The PspA/IM30 family protein from bacteria poses a problem of mixed chemistry: its largely helical site interleaves tryptophans and aliphatic side chains with lysines and arginines. A binder must cover the nonpolar surface while accommodating the charges beside it. Here a 63-residue helical minibinder is varied, each mutant being compared with the best design so far, called the template. All structures and outcomes are predictions, and no binding was measured.

Target sequence: MSKLWDDLKDNMKEWGTAAVEKAEEVSKVAVAKTEELTKISKIKLDIHQLKREIRREKEALGKLVYEQAKDDNMVNFTGNSDFFIHVERINVISNDVLERENEINRIKEEYNIQDSDVSKEELIESSTDEKMDMDNGSAASENPE

Starting binder: SDEIIEELERMLEKADEDDDEDEELALFLRLMIQNLRAAENEEERTVAIINMREQFMEVMESQ

Predicted structure:
Amino acid sequence: MSKLWDDLKDNMKEWGTAAVEKAEEVSKVAVAKTEELTKISKIKLDIHQLKREIRREKEALGKLVYEQAKDDNMVNFTGNSDFFIHVERINVISNDVLERENEINRIKEEYNIQDSDVSKEELIESSTDEKMDMDNGSAASENPE
Amino acid sequence: SDEIIEELERMLEKADEDDDEDEELALFLRLMIQNLRAAENEEERTVAIINMREQFMEVMESQ
């Protein structure tokens, strides 16, 4: 655990305690809006972990391909079950990512319908070009509050 | 107020500085800053802070 995680833990205790003391005054509208943004943030963290798993599988596949190829006698991978296991895992995890991206879009559509002035337009579209999964436009795109 | 956002931004800068960049921490910080900035009034900000702490606790439990 890095020291930064511990520092953040201390800040969360302080900030959370102060916020809970104020929470009796908050409206249902404020709760509902904030909850949708939190859902999107949770899904984005899940997608990050799934993409890390895809990276690991691709690295394993690359190592396997290199070991097969370095002797100049590699013909094909038809008889290599480990090769196809990695390919299948990548396909399954990639579908899981797509499902979560679709869920984010559904949440944003509901949010847009309720308050089209609030979205930050950068959250939805800019992230598909970068592969970094920093989808700032998705969570607050259009800024539909 | 902006004090919480400023502290999160300082921590994000540190998370991005190291050769062993902590990608999960940096992503968490960016998402929390984004959610706090989306708050338009003190009620929304209060709930966003509570939700941020709950989300932080979930992240720590998964590790």
């Amino acid at each position: 655990m890095s020291k930064l995680w511990d520092d953040l833990k201390d800040n969360m205790k302080e900030w959370g305690t102060a916020a809970v003391e104020k929470a009796e005054e908050v409206s249902k509208v404020a709760v509902a809006k904030t909850e949708e943004l939190t859902k999107i943030s949770k899904i984005k963290l899940d997608i990050h972990q799934l993409k890390r798993e895809i990276r690991r599988e691709k690295e394993a596949l690359g190592k396997l391909v290199y070991e097969q190829a370095k002797d100049d006698n590699m013909v094909n991978f038809t008889g290599n079950s480990d090769f196809f296991i990695h390919v299948e895992r990548i396909n399954v995890i990639s579908n899981d990512v797509l499902e979560r991206e679709n869920e984010i879009n559904r949440i944003k559509e509901e949010y847009n319908i309720q308050d089209s002035d609030v979205s930050k337009e950068e959250l939805i579209e800019s992230s598909t070009d970068e592969k970094m999964d920093m989808d700032n436009g998705s969570a607050a795109s259009e800024n539909p509050e | 107020s902006d004090e919480i956002i400023e502290e999160l931004e300082r921590m994000l800068e540190k998370a991005d500085e190291d050769d062993d960049e902590d990608e999960e921490l940096a992503l968490f910080l960016r998402l929390m800053i984004q959610n706090l900035r989306a708050a338009e009034n003190e009620e929304e900000r209060t709930v966003a802070i509570i939700n941020m702490r709950e989300q932080f606790m979930e992240v720590m439990e998964s590790q």

Substitutions are always in the binder, and the contact partners named for them are target residues.

## Mutant 1

E7->T, N35->Q and R53->L alter residues that touch, respectively, target W15, L37 and S41, and M12 and G16. The ranking is essentially unchanged, and the template stays. T7 still meets W15, Q35 hydrogen-bonds to S41 and L53 rests on M12, so the main contacts survive.

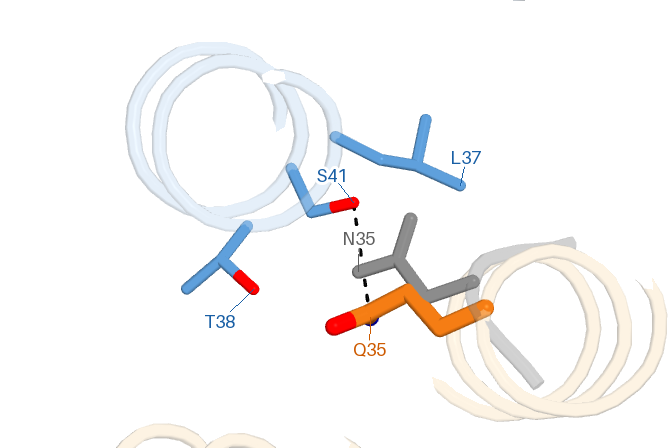
N35->Q beside target L37, T38 and S41, with the old side chain gray, the new one orange and target residues blue. Only one of the repeated predictions is pictured each time, with dashes for its possible hydrogen bonds; a bond that most other predictions lack is treated as absent in the text.

## Mutant 2

V47->L replaces a valine lying against target V26, V31 and T34, while R53->K changes the neighbor of M12 and G16. The calculation has no clear preference, so neither is kept. L47 additionally reaches A30 and K53 retains only M12, conservative changes that seem to matter little together.

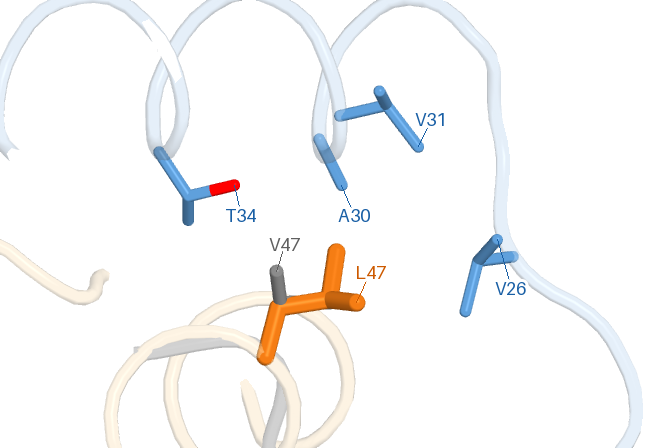
V47->L with target V26, A30, V31 and T34.

## Mutant 3

L31->R changes a leucine nestled among target S41, K44 and L45. The mutant ranks far lower and is discarded. No reliable binding arrangement emerges, probably because a bulky cation displaces nonpolar packing right beside the charge of K44.

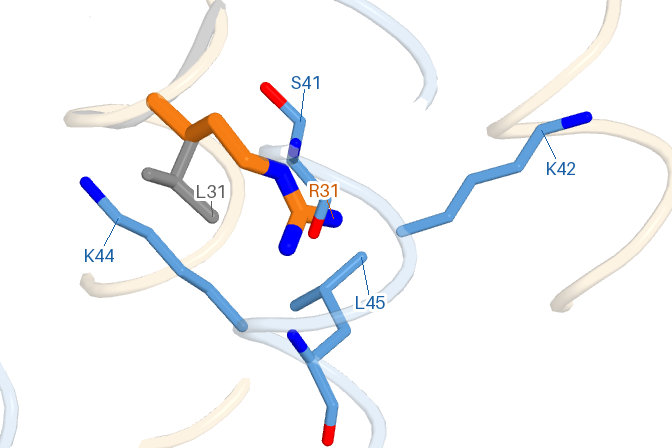
L31->R laid onto the template's pose, with target S41, K42, K44 and L45.

## Mutant 4

E24->Q, E43->W and Q55->R affect contacts with target W5, with V26 and S27, and with S41, K42 and L45, respectively. The set is strongly disfavored by the calculation and dropped. The binder cannot be placed with confidence. Removing acids and adding arginine may suit this basic site poorly, but no substitution is isolated.

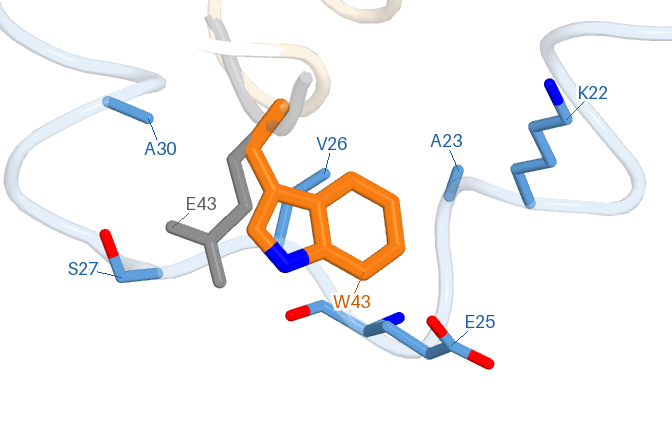
E43->W laid onto the template's pose, with target K22, A23, E25, V26, S27 and A30.

## Mutant 5

D22->E alters a hydrogen-bond partner of target W5, T46->N a residue against A19, K22 and V26, and V47->L the neighbor of V26, V31 and T34. The modelled interface improves, giving a new template. E22 bonds to S2, N46 keeps only A19, and L47 adds A30. Since L47 brought no net gain in mutant 2, its companions may contribute.

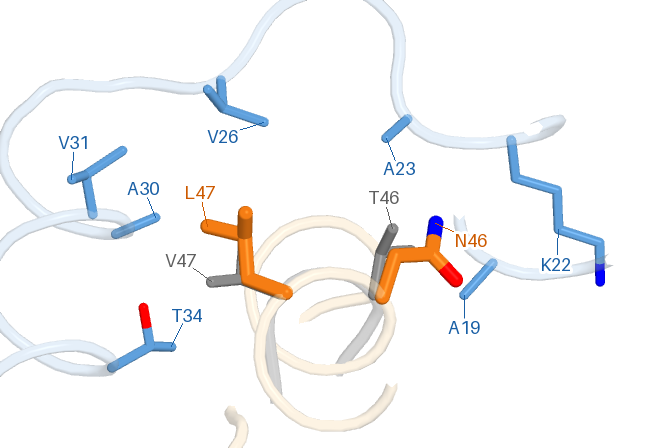
V47->L and T46->N with target A19, K22, A23, V26, A30, V31 and T34.

## Mutant 6

L25->Q changes a leucine on target L4 and W5, and N35->F a hydrogen-bond partner of S41. The pair comes out far behind in the prediction and is rejected. Q25 keeps its neighbors and bonds to S2, while F35 trades the S41 bond for T34, L37 and T38. Polarity in a greasy patch, the lost bond, or both could be responsible.

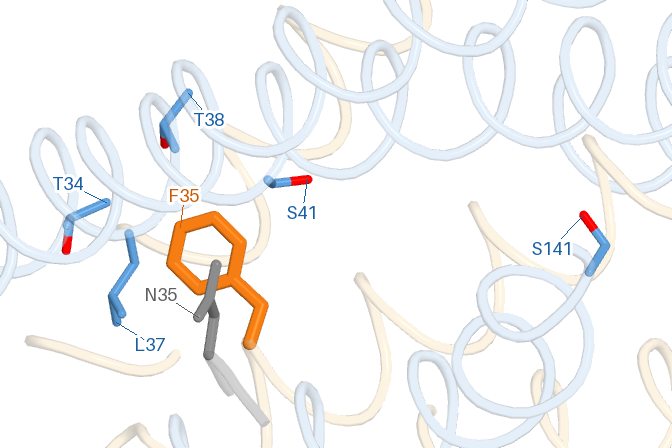
N35->F with target T34, L37, T38, S41 and S141.

## Mutant 7

F28->V shrinks a side chain touching target L8 and L45. This mutant ranks higher and becomes the template. V28 contacts W5 and L45, while binder E21 gains W5 and binder E24 gains L45 and Q49. The smaller residue may let helix 2 settle differently.

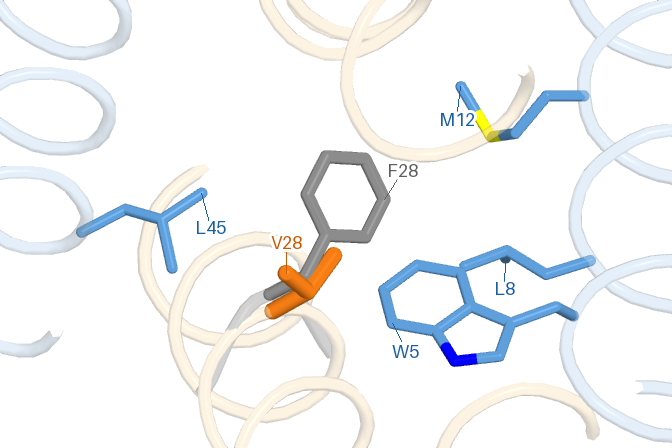
F28->V with target W5, L8, M12 and L45.

## Mutant 8

D20->L and A38->L change residues whose backbones bond to target R52 and K33, and I49->D one that covers W15 and A19. The modelled interface deteriorates sharply, so the template stands. Both backbone bonds persist and L38 adds L37, but D49 has no lasting partner. Lost nonpolar cover is a plausible cause, as is removing an acid near R52.

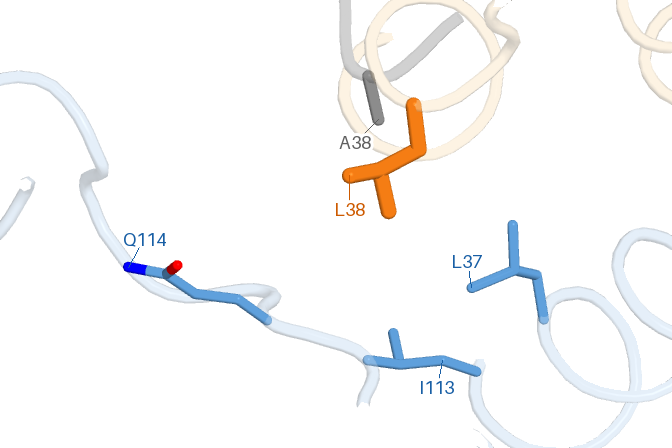
A38->L with target L37, I113 and Q114.

## Mutant 9

L25->M alters the contact with target L4 and W5, while A48->P and E61->R replace residues that only graze T34 and T38, and K9, respectively. The mutant ranks far lower and is set aside. Its placement is uncertain. Proline may disrupt helix 3, although the other substitutions cannot be cleared.

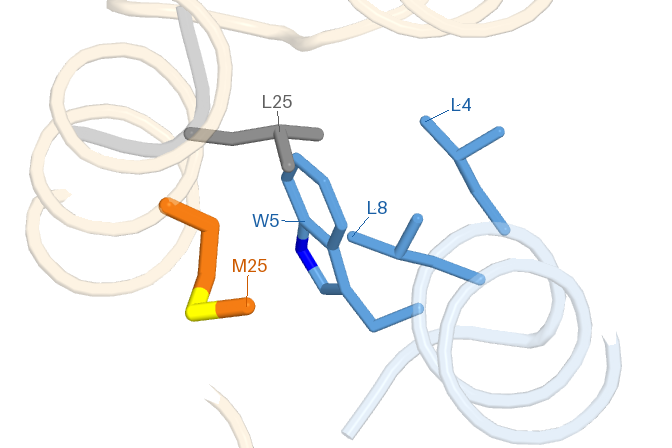
L25->M with target L4, W5 and L8.

## Mutant 10

D20->E, E22->N and E40->D affect a backbone bond to target R52, a faint contact with L4 and a salt bridge with K33. The prediction hardly moves, and the template is retained. E20 loses steady contact and N22 brushes M1, but D40 keeps the bridge, suggesting that either acid can serve there.

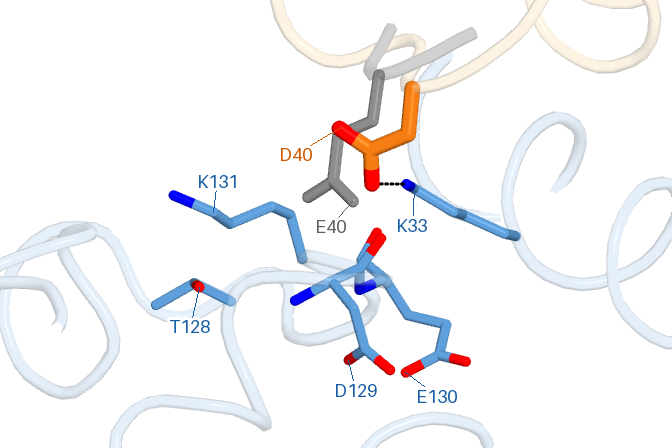
E40->D with target K33, T128, D129, E130 and K131.

## Mutant 11

E43->L replaces a glutamate that touches target V26 and A30 and hydrogen-bonds to S27, and I49->L alters the contact with W15 and A19. Together they are predicted to destabilize the complex greatly and are dropped. L49 keeps its partners, whereas L43 retains only A30, making the lost polar contacts a likely contributor.

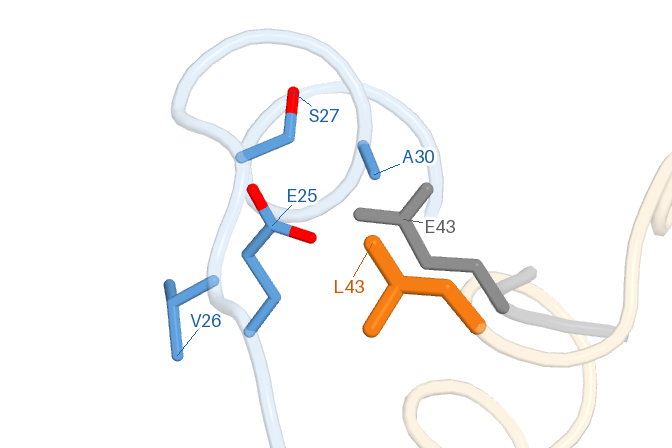
E43->L with target E25, V26, S27 and A30.

## Mutant 12

M52->N changes a methionine in slight contact with target M12 and T38. The calculation disfavors it, and methionine stays. N52 only skims M12, and binder N35 loses contacts with L37 and T38. Methionine may support the surrounding packing in a way that a short amide cannot.

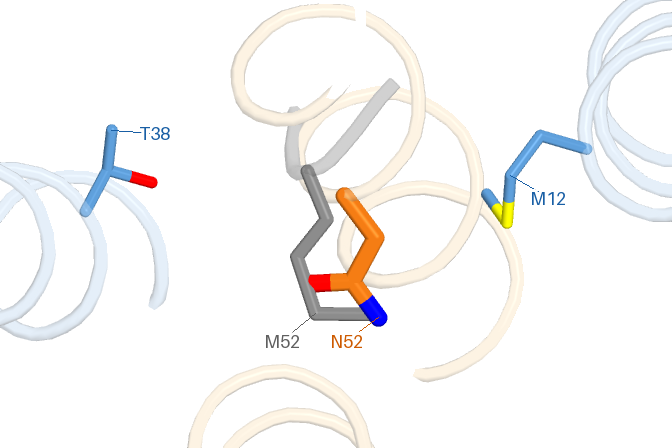
M52->N with target M12 and T38.

## Mutant 13

E24->T replaces a residue touching target W5, L45 and Q49 and salt-bridged to R52, while Q55->L changes one that grazes T38 and K42. The pair comes out ahead in the prediction and is carried forward. T24 hydrogen-bonds to R52, binder E23 takes up the salt bridge, and L55 lies against K42 and L45. Added nonpolar packing with preserved charge pairing may explain the gain.

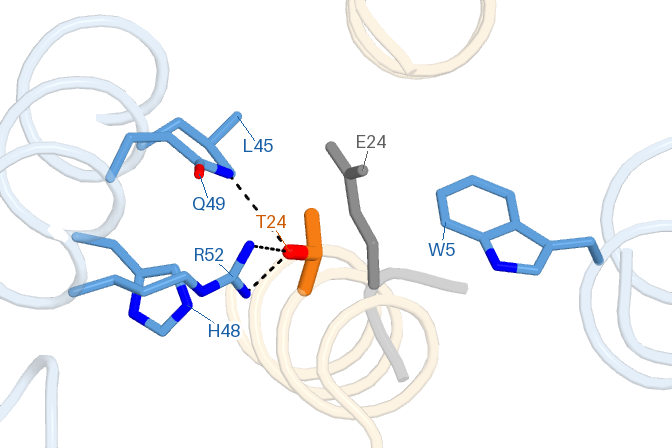
E24->T with target W5, L45, H48, Q49 and R52.

## Mutant 14

K14->A shortens a side chain on target L4, and N35->Q lengthens the partner of S41. The mutant ranks lower, leaving the template in place. Both contacts persist and Q35 adds L37, so local contacts do not explain the decline.

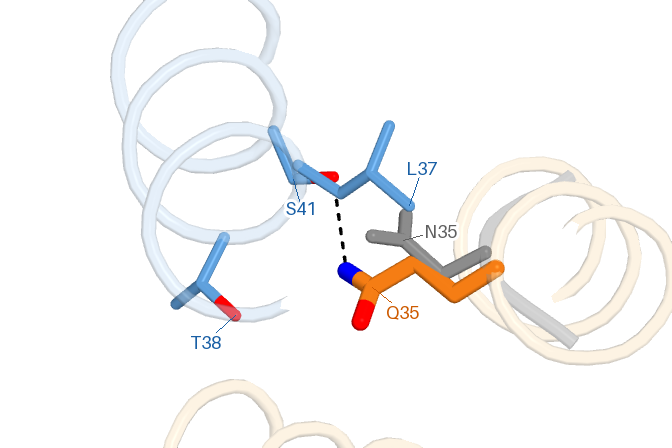
N35->Q with target L37, T38 and S41.

## Mutant 15

E7->T, N35->Q and M60->R alter contacts with target W15, with S41, and with W5 and K9, respectively. The modelled interface deteriorates, and none is adopted. T7 keeps W15 and Q35 adds L37 and a bond to T38, but R60 leaves W5 and sits near the like charge of K9. That uncompensated repulsion may contribute.

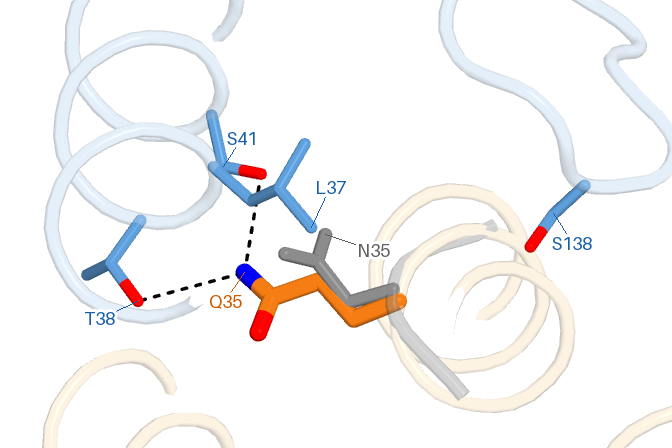
N35->Q with target L37, T38, S41 and S138.

## Mutant 16

N35->H changes the partner of target S41, E43->D a residue bonded to S27 and touching V26 and A30, and R53->K the neighbor of M12. The set falls behind in the prediction and is discarded. H35 keeps S41 and adds L37 and T38, and K53 keeps M12. D43 retains only V26, perhaps being too short to reach S27.

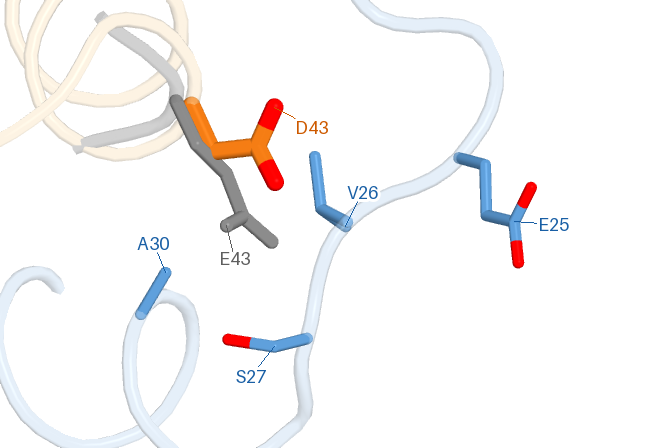
E43->D with target E25, V26, S27 and A30.

## Mutant 17

V28->F changes a valine now only grazing target L8 and L45, L29->V a leucine on L8, and M60->R the contact with W5 and K9. The combination is predicted to stabilize the complex and becomes the template. F28 spans L8, M12 and L45, while V29 draws back from L8. R60 remains near K9 but here holds W5 and forms a salt bridge with D6. The contrast with mutants 7 and 15 suggests that context matters, with V29 possibly making room for the ring.

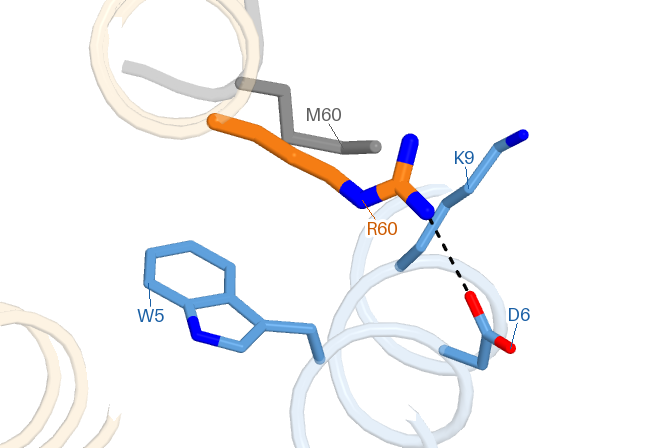
M60->R with target W5, D6 and K9.

## Mutant 18

L27->M alters contacts with target L45 and H48, L31->F those with S41, K44 and L45, and E44->K a residue against A30 and T34 that is salt-bridged to K33. The calculation strongly disfavors the set, which is rejected. M27 loses L45, F31 loses S41, and K44 of the binder keeps only A30. Charge reversal and poorer packing could both contribute.

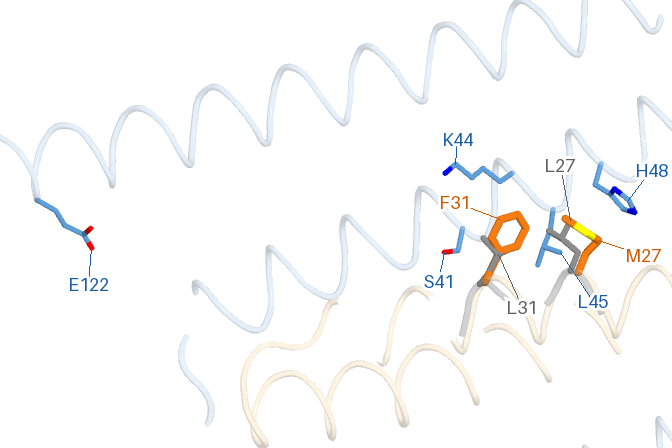
L31->F and L27->M with target S41, K44, L45, H48 and E122.

## Mutant 19

E7->S changes a neighbor of target W15, Q34->D a residue without steady target contact, and I50->Y one resting on A19 and V20. The mutant ranks lower and is not kept. S7 still meets W15, D34 remains unpartnered, and Y50 loses A19, possibly because its ring fits these small residues poorly.

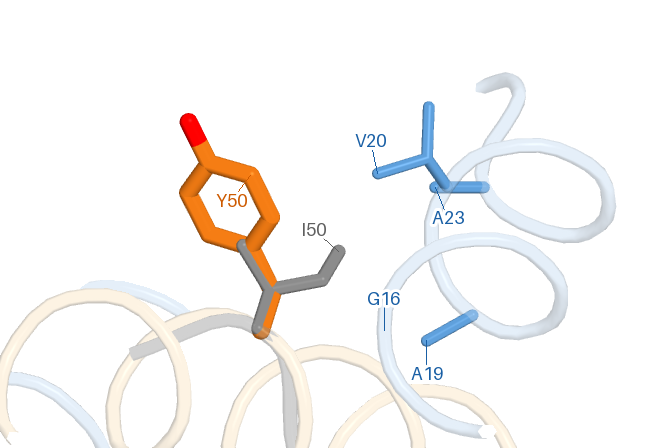
I50->Y with target G16, A19, V20 and A23.

## Design preferences

Mutant 17 is the best design overall and ranks far higher than the start, with a confidently modelled interface. It carries D22->E, E24->T, L29->V, T46->N, V47->L, Q55->L and M60->R, with F28 restored.

Final binder: SDEIIEELERMLEKADEDDDEEETLALFVRLMIQNLRAAENEEERNLAIINMRELFMEVRESQ

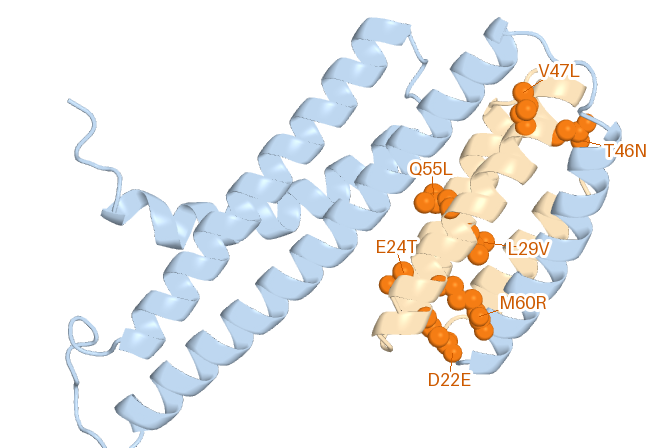
The final complex, with the target pale blue, the binder pale orange and side chains that differ from the start as orange spheres.

The predictions favor a broad nonpolar core. Binder L25, F28 and F56 cover the target patch around W5, L8 and M12, while binder L27, L31 and L55 surround target L45. Aliphatic residues at binder positions 47, 49 and 50 meet the target from W15 to T34. Around this core, the favored design pairs acids at 20, 23, 40, 44 and 58 with target R56, R52, R55, K33 and K42. It also keeps asparagine at 35 for target S41 and glutamate at 43 beside target V26.

The clearest things to avoid, each tested alone, are arginine at binder position 31 and asparagine at 52. Combined substitutions also caution against polar residues at 25 or 49, replacing glutamate at 43, charge reversal at 44, a bulky ring at 50 and proline within helix 3. The predicted preferences at 28 and 60 appear to depend on the rest of the binder.